# Designing a minibinder against an IrrE N-terminal-like domain

A helical histidine, with a glutamate beside it and another histidine one turn away, is the most distinctive residue of this site on a bacterial IrrE N-terminal-like domain-containing protein. All structures and binding effects described here were computed, and however plausible, they remain predictions.

Target sequence: MKFTVKDERTESQITFFLGTSLKTCNTFAKKKLKIDNAFPDNTEDMEGLSYMFQGKAVVWIHHNNIGDSVKLYKILLHEILHCCFHFDSYWEDDEKPIKYDICVKSEANIIGFAEYFFGKTIEKIINHVKKKK

Starting minibinder, 81 residues: LDKPLSELTQNDQNKLMQKFLAMTPAERKALKEELAKSPDAKLTLTYESYKIPSSGKPASAVRLNLVDKSGKKERQAIFLN

In silico complex, binder last:
């Protein structure tokens, strides 16, 4: 399953590849983002991958994680939060790692991105399941 | 790389991030020091290695920031879980 979520207000977007081959994801990144090999071939056994450039992101989730809804949504939340912190325009200090730094000044903006992208992603997944039943 | 930092394309920067992921800590430190010497741009790379709290599985990340005199400001990141 492949779909894109756009935030029209900020022009930020995430393209999701749920259970596709890594090659399908990397082919998209080559055509649309001009990245010859966005994820290394040795990463195909990982649970999830994300790549961000400016306001655009690609999220890939391994097919083993699609059959369990709780596991899928946990990985989606994890990867979407990486994107949300990246889309936040006030990440100016590249010496501060994102993994431990919940910036108080950015809290409302990051929460807003997360509510929007996670909510829209859930809608897309639910609508897809209804069509494919 | 063999070209000035200000001339790096998005693809060049992605390849540099992937190279950085594959390096040892000593190699990463050496590269960061070499990149800091560039007169035409500020390019910074950060590496993180951690365990995902919910699963205990290893994860890694690289972030790249490029700022040059031409006004080029680019941010990238790659996360491997």
């Amino acid at each position: 399953m492949k779909f894109t979520v756009k935030d029209e207000r900020t022009e930020s977007q995430i393209t999701f590849f749920l259970g596709t081959s890594l090659k399908t994801c990397n082919t998209f990144a080559k055509k649309k983002l001009k990245i010859d090999n966005a994820f290394p071939d040795n990463t195909e056994d990982m649970e999830g991958l994300s790549y961000m450039f400016q306001g655009k992101a690609v999220v890939w989730i391994h097919h083993n994680n699609i059959g369990d809804s709780v596991k899928l949504y946990k990985i989606l939340l994890h990867e979407i939060l990486h994107c949300c912190f990246h889309f936040d325009s006030y990440w100016e200090d590249d010496e501060k790692p994102i993994k431990y730094d919940i910036c108080v000044k950015s809290e409302a903006n990051i929460i807003g991105f997360a509510e929007y992208f996670f909510g829209k992603t859930i809608e897309k997944i639910i609508n897809h399941v209804k069509k494919k039943k | 790389l063999d070209k000035p930092l200000s001339e790096l394309t998005q693809n060049d920067q992605n390849k540099l991030m992937q190279k950085f992921l594959a390096m040892t800590p000593a190699e990463r430190k050496a590269l960061k020091e070499e990149l800091a010497k560039s007169p035409d741009a500020k390019l910074t790379l950060t590496y993180e290695s951690y365990k995902i709290p919910s699963s205990g599985k290893p994860a890694s990340a690289v972030r790249l920031n490029l700022v040059d005199k031409s006004g080029k400001k680019e941010r990238q990141a790659i996360f491997l879980n």

The binder's third strand paired with a target strand, while its first helix lay against a neighbouring loop. In each round a script altered the parent sequence, the best design so far, and changes were carried forward only if the variant ranked higher. Target residues are labelled as such; all others are the binder's.

## The pairing strand and its sheet

In round 1, Arg63His + Ala77Met + Phe79Tyr + Leu80Val probably left the binder holding the target less tightly. On the third strand, Met77 gained contact with target His86 and Val80 kept the leucine's partners, while Tyr79 lost target Ile98. The start of that strand also slipped from target Phe53, so no single cause stood out.

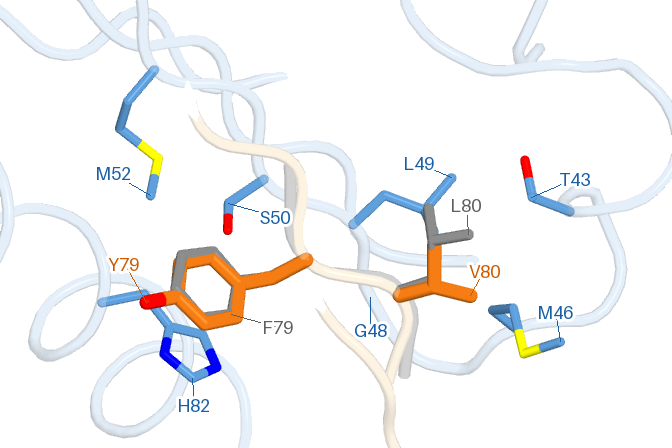
Phe79Tyr and Leu80Val near target Leu49, Met52 and His82, with old side chains gray, new ones orange and target residues blue. Only one of the repeated predictions is pictured each time, with dashes for its possible hydrogen bonds; the text counts only contacts that most of the models share.

The binder bearing Glu48Ile, in round 2, was predicted to engage the target far less tightly than the parent sequence. Glu48, on the first strand, had rested against target Pro97; with isoleucine, no reliable placement emerged. A branched hydrophobic side chain may suit this spot poorly, although that modest contact hardly explains so large an effect.

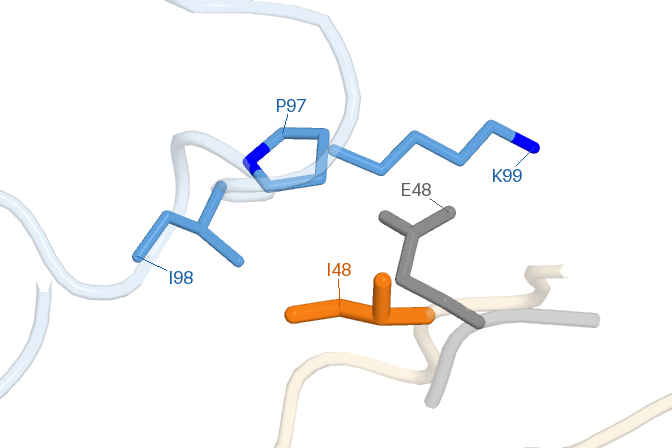
Glu48Ile, laid onto the earlier pose, near target Pro97, Ile98 and Lys99.

The modelled outcome of round 3, Glu48Leu + Arg63Val + Glu74Ala + Phe79Tyr, was a destabilized complex. Leu48 and Val63 no longer reached target Pro97 and Ile98, and Ala74 gave up target Phe53. Shorter side chains seemed to thin the margins of the interface.

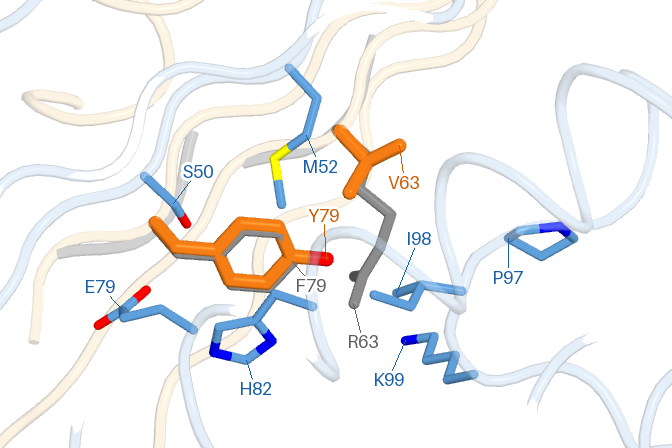
Phe79Tyr and Arg63Val near target Met52, His82 and Ile98.

What Asn14Lys + Arg63Asn + Ala77Glu + Asn81Gln produced in round 4 was weaker predicted binding. Glu77 gained a hydrogen bond to target His86, and the longer Gln81 still bonded to target His78 and Glu79. However, helical Lys14 left target Tyr51 and Asn63 left target Ile98, losses that may have outweighed the gain.

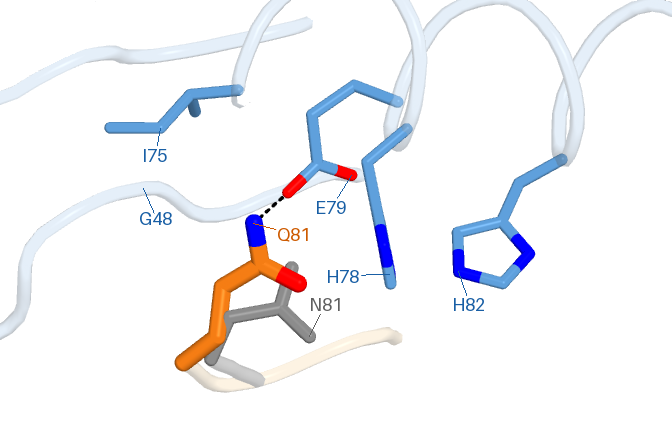
Asn81Gln near target Gly48, His78 and Glu79.

## The first helix and the end of the pairing strand

In round 5, Gln10Phe + Asn14Glu + Glu48Lys + Asn65Ser probably loosened binding greatly, and the complex could not be modelled with confidence. Gln10 had hydrogen-bonded to target Tyr51, which phenylalanine cannot do, and Asn14 had leaned on the same ring. The charge at position 48 was also reversed, leaving several possible causes.

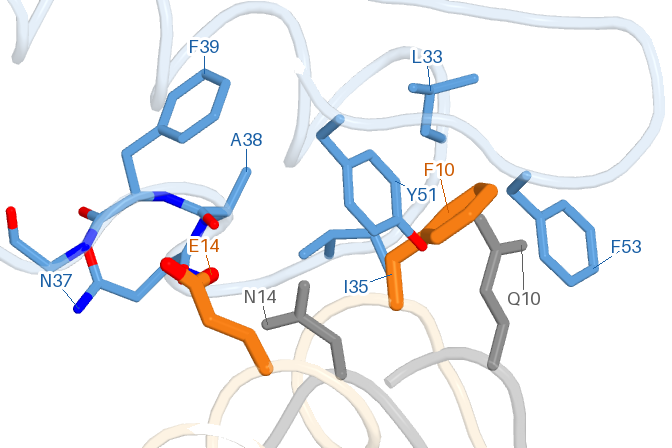
Gln10Phe and Asn14Glu, laid onto the earlier pose, near target Ile35, Tyr51 and Phe53.

The round 6 binder, bearing Asn11Asp + Arg75Ile + Ala77Glu + Phe79Leu, was expected to bind far less tightly than the parent sequence. No dependable arrangement was found. Asn11 had bonded to target Asp36, which an aspartate might repel, and isoleucine could not reproduce the bond from Arg75 to the backbone of target His86.

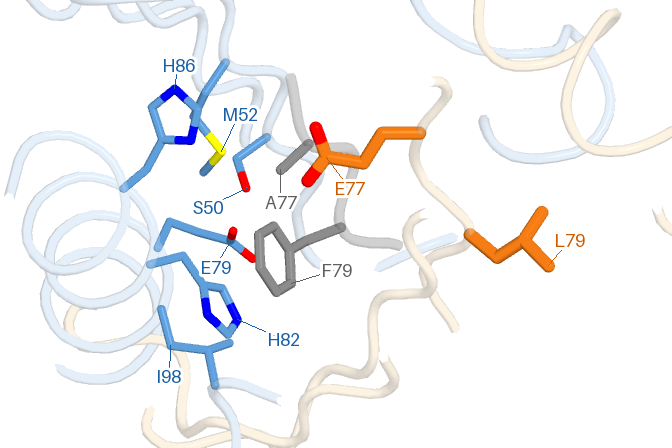
Phe79Leu and Ala77Glu, laid onto the earlier pose, near target Met52, His82 and His86.

For Arg63Tyr + Phe79Ile + Leu80Tyr + Asn81Ile, in round 7, the computed outcome was severe destabilization, with the binder's position left uncertain. Terminal Asn81 had hydrogen-bonded to target His78 and Glu79. Putting a nonpolar side chain there was a plausible cost, as was removing the ring at position 79.

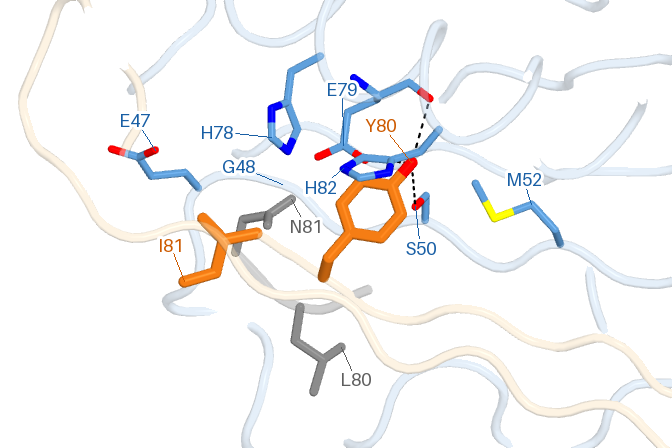
Leu80Tyr and Asn81Ile near target Gly48, His78 and Glu79.

What Phe79His produced in round 8 was tighter predicted binding, and it entered the parent sequence. Like phenylalanine, histidine paired with the backbone of target Ser50 and lay against target Met52 and His82. It lost target Ile98 but added a hydrogen bond to target His82. A compact polar ring may suit this neighbourhood better than phenylalanine or the larger tyrosine.

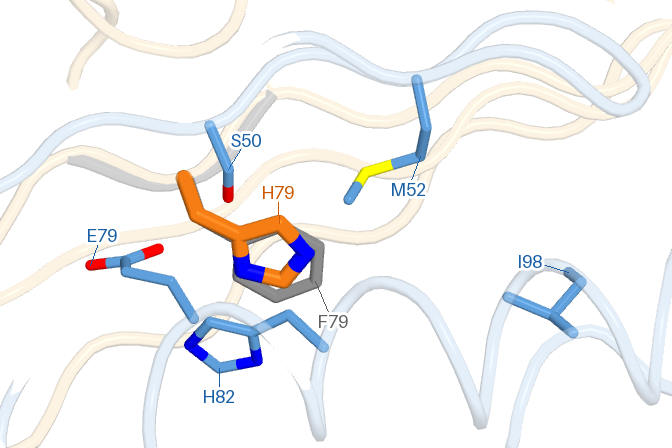
Phe79His near target Met52, Glu79 and His82.

## The flanks of the paired strands

In round 9, Asn14His + Ile52Ser + Ala77Glu + Leu80Tyr probably tightened binding, and all were carried forward. His14 spread across target Ile35, Ala38 and Tyr51 and bonded to the backbone of target Ala38. Glu77 bonded to target His86, while Tyr80 took over the leucine's patch of target Thr43, Met46 and Leu49. Ser52 gave up target His78, and Lys57 lost its salt bridge to target Glu47. Glu77 and Tyr80 had both appeared in lower-ranked variants, so credit belonged only to the combination.

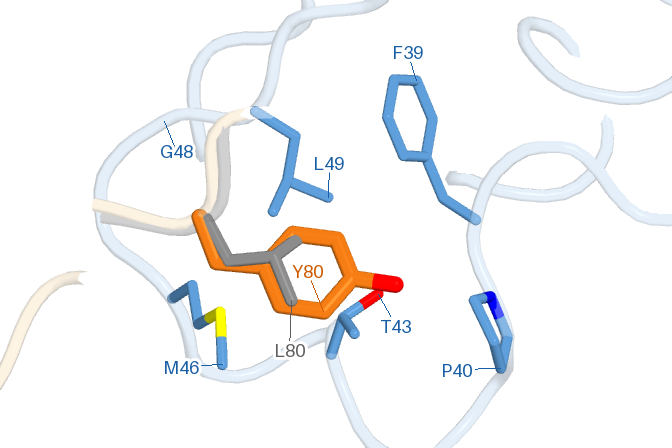
Leu80Tyr near target Thr43, Met46 and Leu49.

The binder bearing Glu74Asp, in round 10, was modelled as engaging the target less tightly than the parent sequence. The shorter acid traded contact with target Phe53 for a hydrogen bond to target Gln54. Elsewhere, Tyr50 lost its hold on target His78 and His82, suggesting a small but costly shift of the binder.

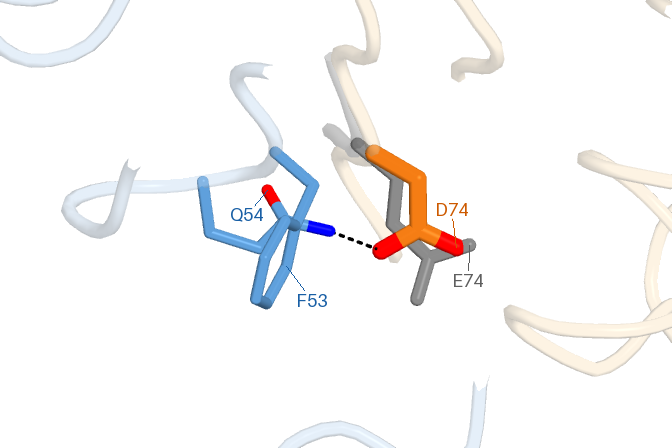
Glu74Asp beside target Phe53 and Gln54.

The predicted outcome of round 11, Asn11Tyr + Tyr50Arg + Asn65His, was a strongly destabilized complex with no trustworthy geometry. In the parent sequence, Tyr50 on the first strand had bridged target His78 and His82 through hydrogen bonds. Flexible, charged arginine may be a poor substitute, though replacing Asn11 also removed a partner of target Asp36.

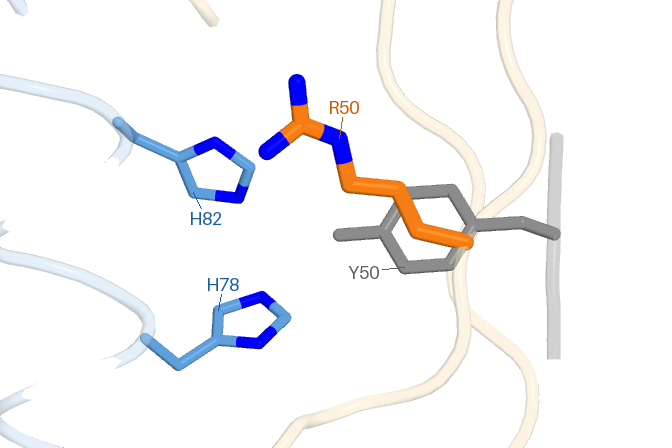
Tyr50Arg, laid onto the earlier pose, beside target His78 and His82.

What Ser55Thr + Glu74Asp + Gln76Glu produced in round 12 was stronger computed binding, and this variant became the parent sequence. Thr55, in a loop, kept target Glu47 and reached target Ile75, presumably through its added methyl group. Glu76 preserved the glutamine's hydrogen bond to target Tyr51. This time Asp74 bonded to target Gln54 while retaining target Phe53, so its effect appeared to depend on the accompanying changes.

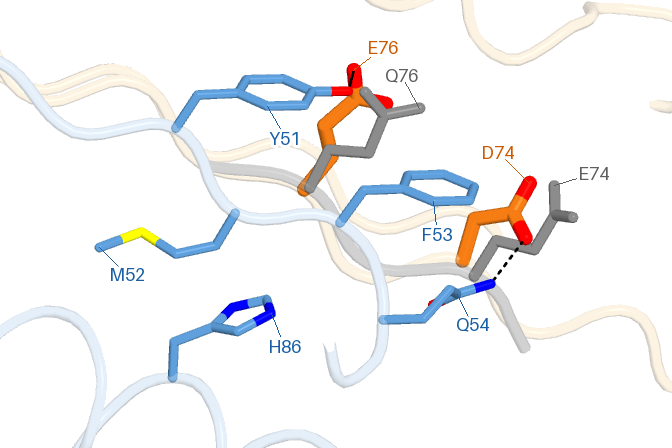
Gln76Glu and Glu74Asp near target Tyr51, Phe53 and Gln54.

In round 13, Ala61Gly probably left binding about as tight as before, and it was not adopted. Neither residue at this second-strand position made lasting contact with the target, consistent with a dispensable methyl group.

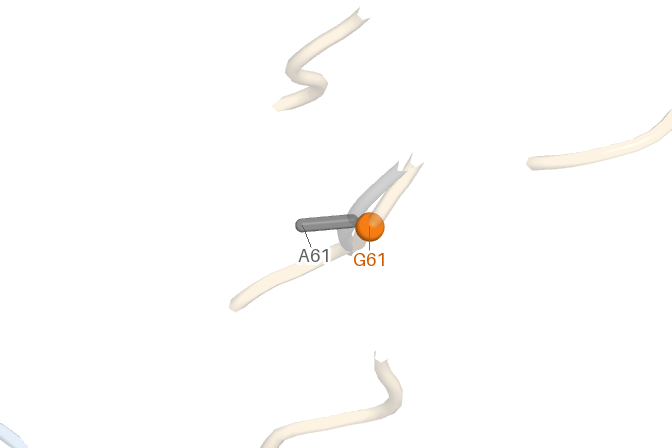
Ala61Gly, with no target residue close enough to be drawn.

## Contacts around the target's helix and loops

The round 14 binder, bearing Gln10Leu + His79Met + Tyr80Thr + Asn81Ser, was predicted to engage the target much less tightly than the parent sequence, and it found no convincing placement. Leu10 could not bond to target Tyr51, Met79 offered no ring to target His82, Thr80 had less surface for its patch, and Ser81 may have fallen short of target Glu79. Any of these could have contributed.

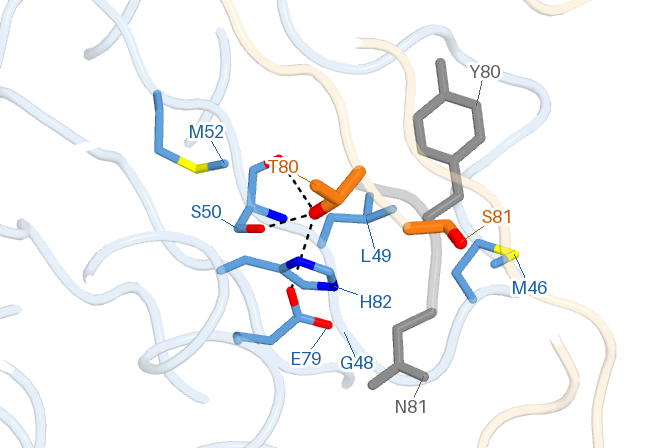
Tyr80Thr and Asn81Ser near target Met46, Leu49 and Glu79.

For Tyr50Asn + Ser54Pro + Arg63Gln + Ile78Phe, in round 15, the expected outcome was a large loss of stability, with the complex poorly defined. Tyr50 and Ser54 had both hydrogen-bonded to target His78, and both hydroxyls were now gone. Phe78 may also have crowded target Tyr51, against which the isoleucine had rested.

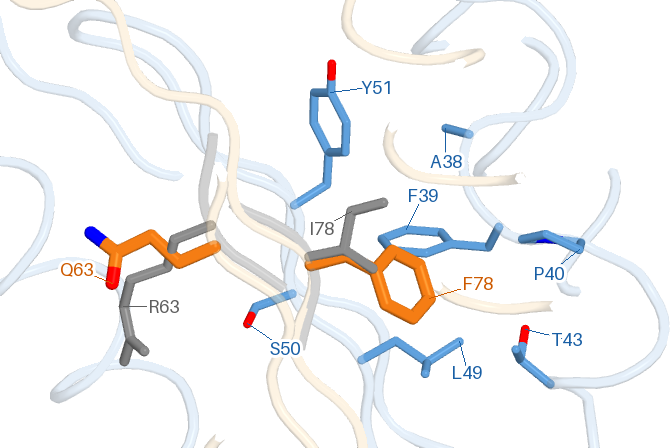
Ile78Phe and Arg63Gln, with target Phe39, Leu49 and Tyr51 among the residues drawn.

What Ser54Asp + Lys73Ile + Glu76Leu produced in round 16 was far weaker predicted binding. Asp54 abandoned the serine's contacts with target Lys74, Ile75 and His78, and Ile73 only grazed target Tyr90, whose backbone the lysine had bonded. Leu76 still lay against target Tyr51 and Phe53, but neither it nor Gln10 hydrogen-bonded to the tyrosine. Nonpolar contact apparently did not compensate for these losses.

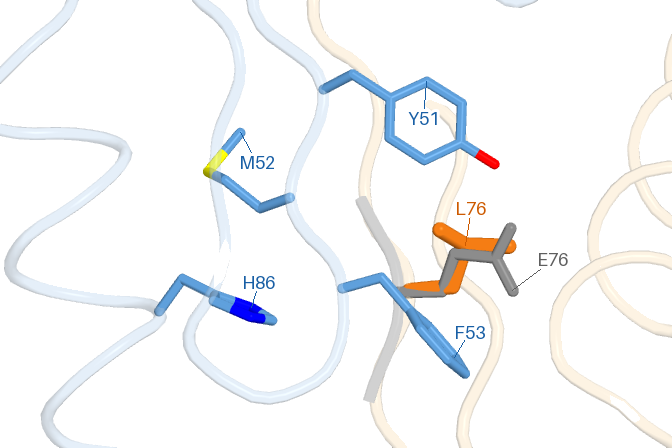
Glu76Leu near target Tyr51 and Phe53.

In round 17, Val67Lys probably weakened binding. The second-strand valine had made no persistent target contact, and the lysine merely brushed target Asp94, without a salt bridge. The contacts did not explain the decline, though valine generally favors a strand more than lysine does.

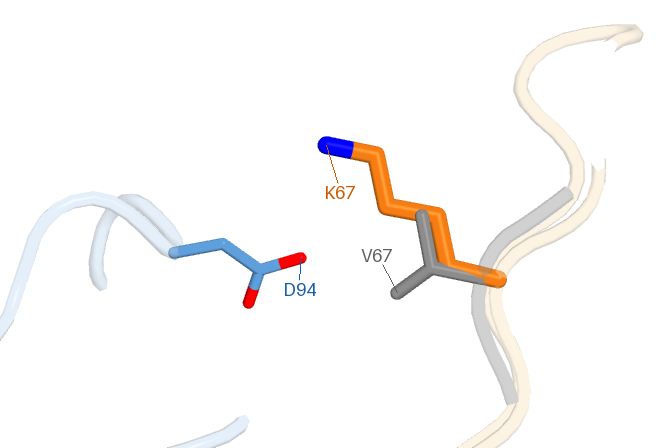
Val67Lys near target Asp94.

The binder bearing Asn11Tyr + Thr44His + Tyr80Leu, in round 18, was computed to engage the target less tightly than the parent sequence. Tyr11 lost the asparagine's bonds to the backbone of target Lys34 and Asp36, and Leu80 no longer reached target Met46. Position 44 stayed clear of the target, making those losses the likelier causes.

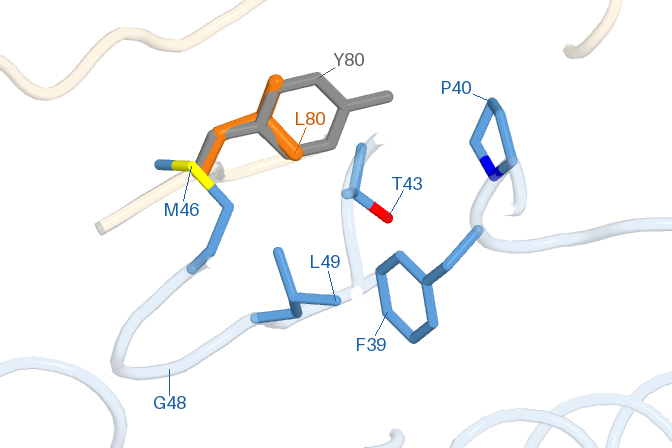
Tyr80Leu near target Thr43, Met46 and Leu49.

## The interface as a whole

The best design came from round 12 and carried Asn14His + Ile52Ser + Ser55Thr + Glu74Asp + Gln76Glu + Ala77Glu + Phe79His + Leu80Tyr. Its interface was modelled confidently, and its predicted binding was far better than the starting design's.

Final sequence: LDKPLSELTQNDQHKLMQKFLAMTPAERKALKEELAKSPDAKLTLTYESYKSPSTGKPASAVRLNLVDKSGKKDREEIHYN

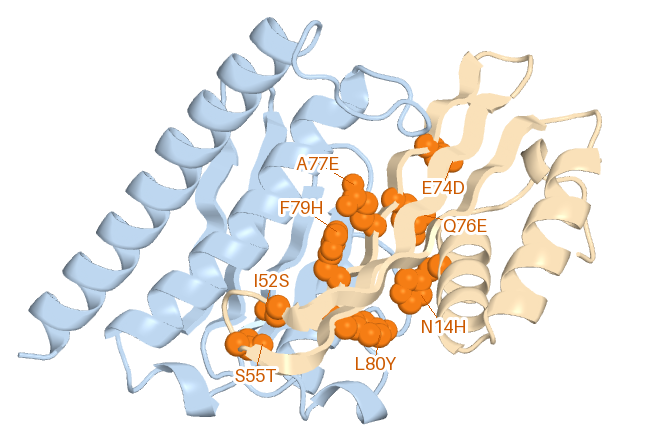
The whole final complex, with the target pale blue, the binder pale orange and side chains that differ from the start as orange spheres.

The predictions favor a strand that pairs with the target's backbone through binder positions 75, 77, 79 and 81. Along it, they favor an acid at 77 facing target His86, a large side chain at 80 over target Met46 and Leu49, and asparagine at 81 beside target Glu79. Histidine at 79 was the only improvement isolated as a single change, although its hydrogen bond to target His82 was absent from the final model.

Around that strand, the models favor hydroxyl groups at 50 and 54 for target His78, threonine at 55, and hydrogen-bonding side chains at 10 and 76 for target Tyr51. Asn11 and His14 suit the target loop around Asp36, mostly judged from changes made together.

The predictions disfavor replacing the polar side chains at 10, 11, 76 and 81 with hydrophobic ones, or the ring at 79 with an aliphatic chain. Tested singly, isoleucine at 48, lysine at 67 and aspartate at 74 were each unfavorable, the last being accepted only alongside Thr55 and Glu76.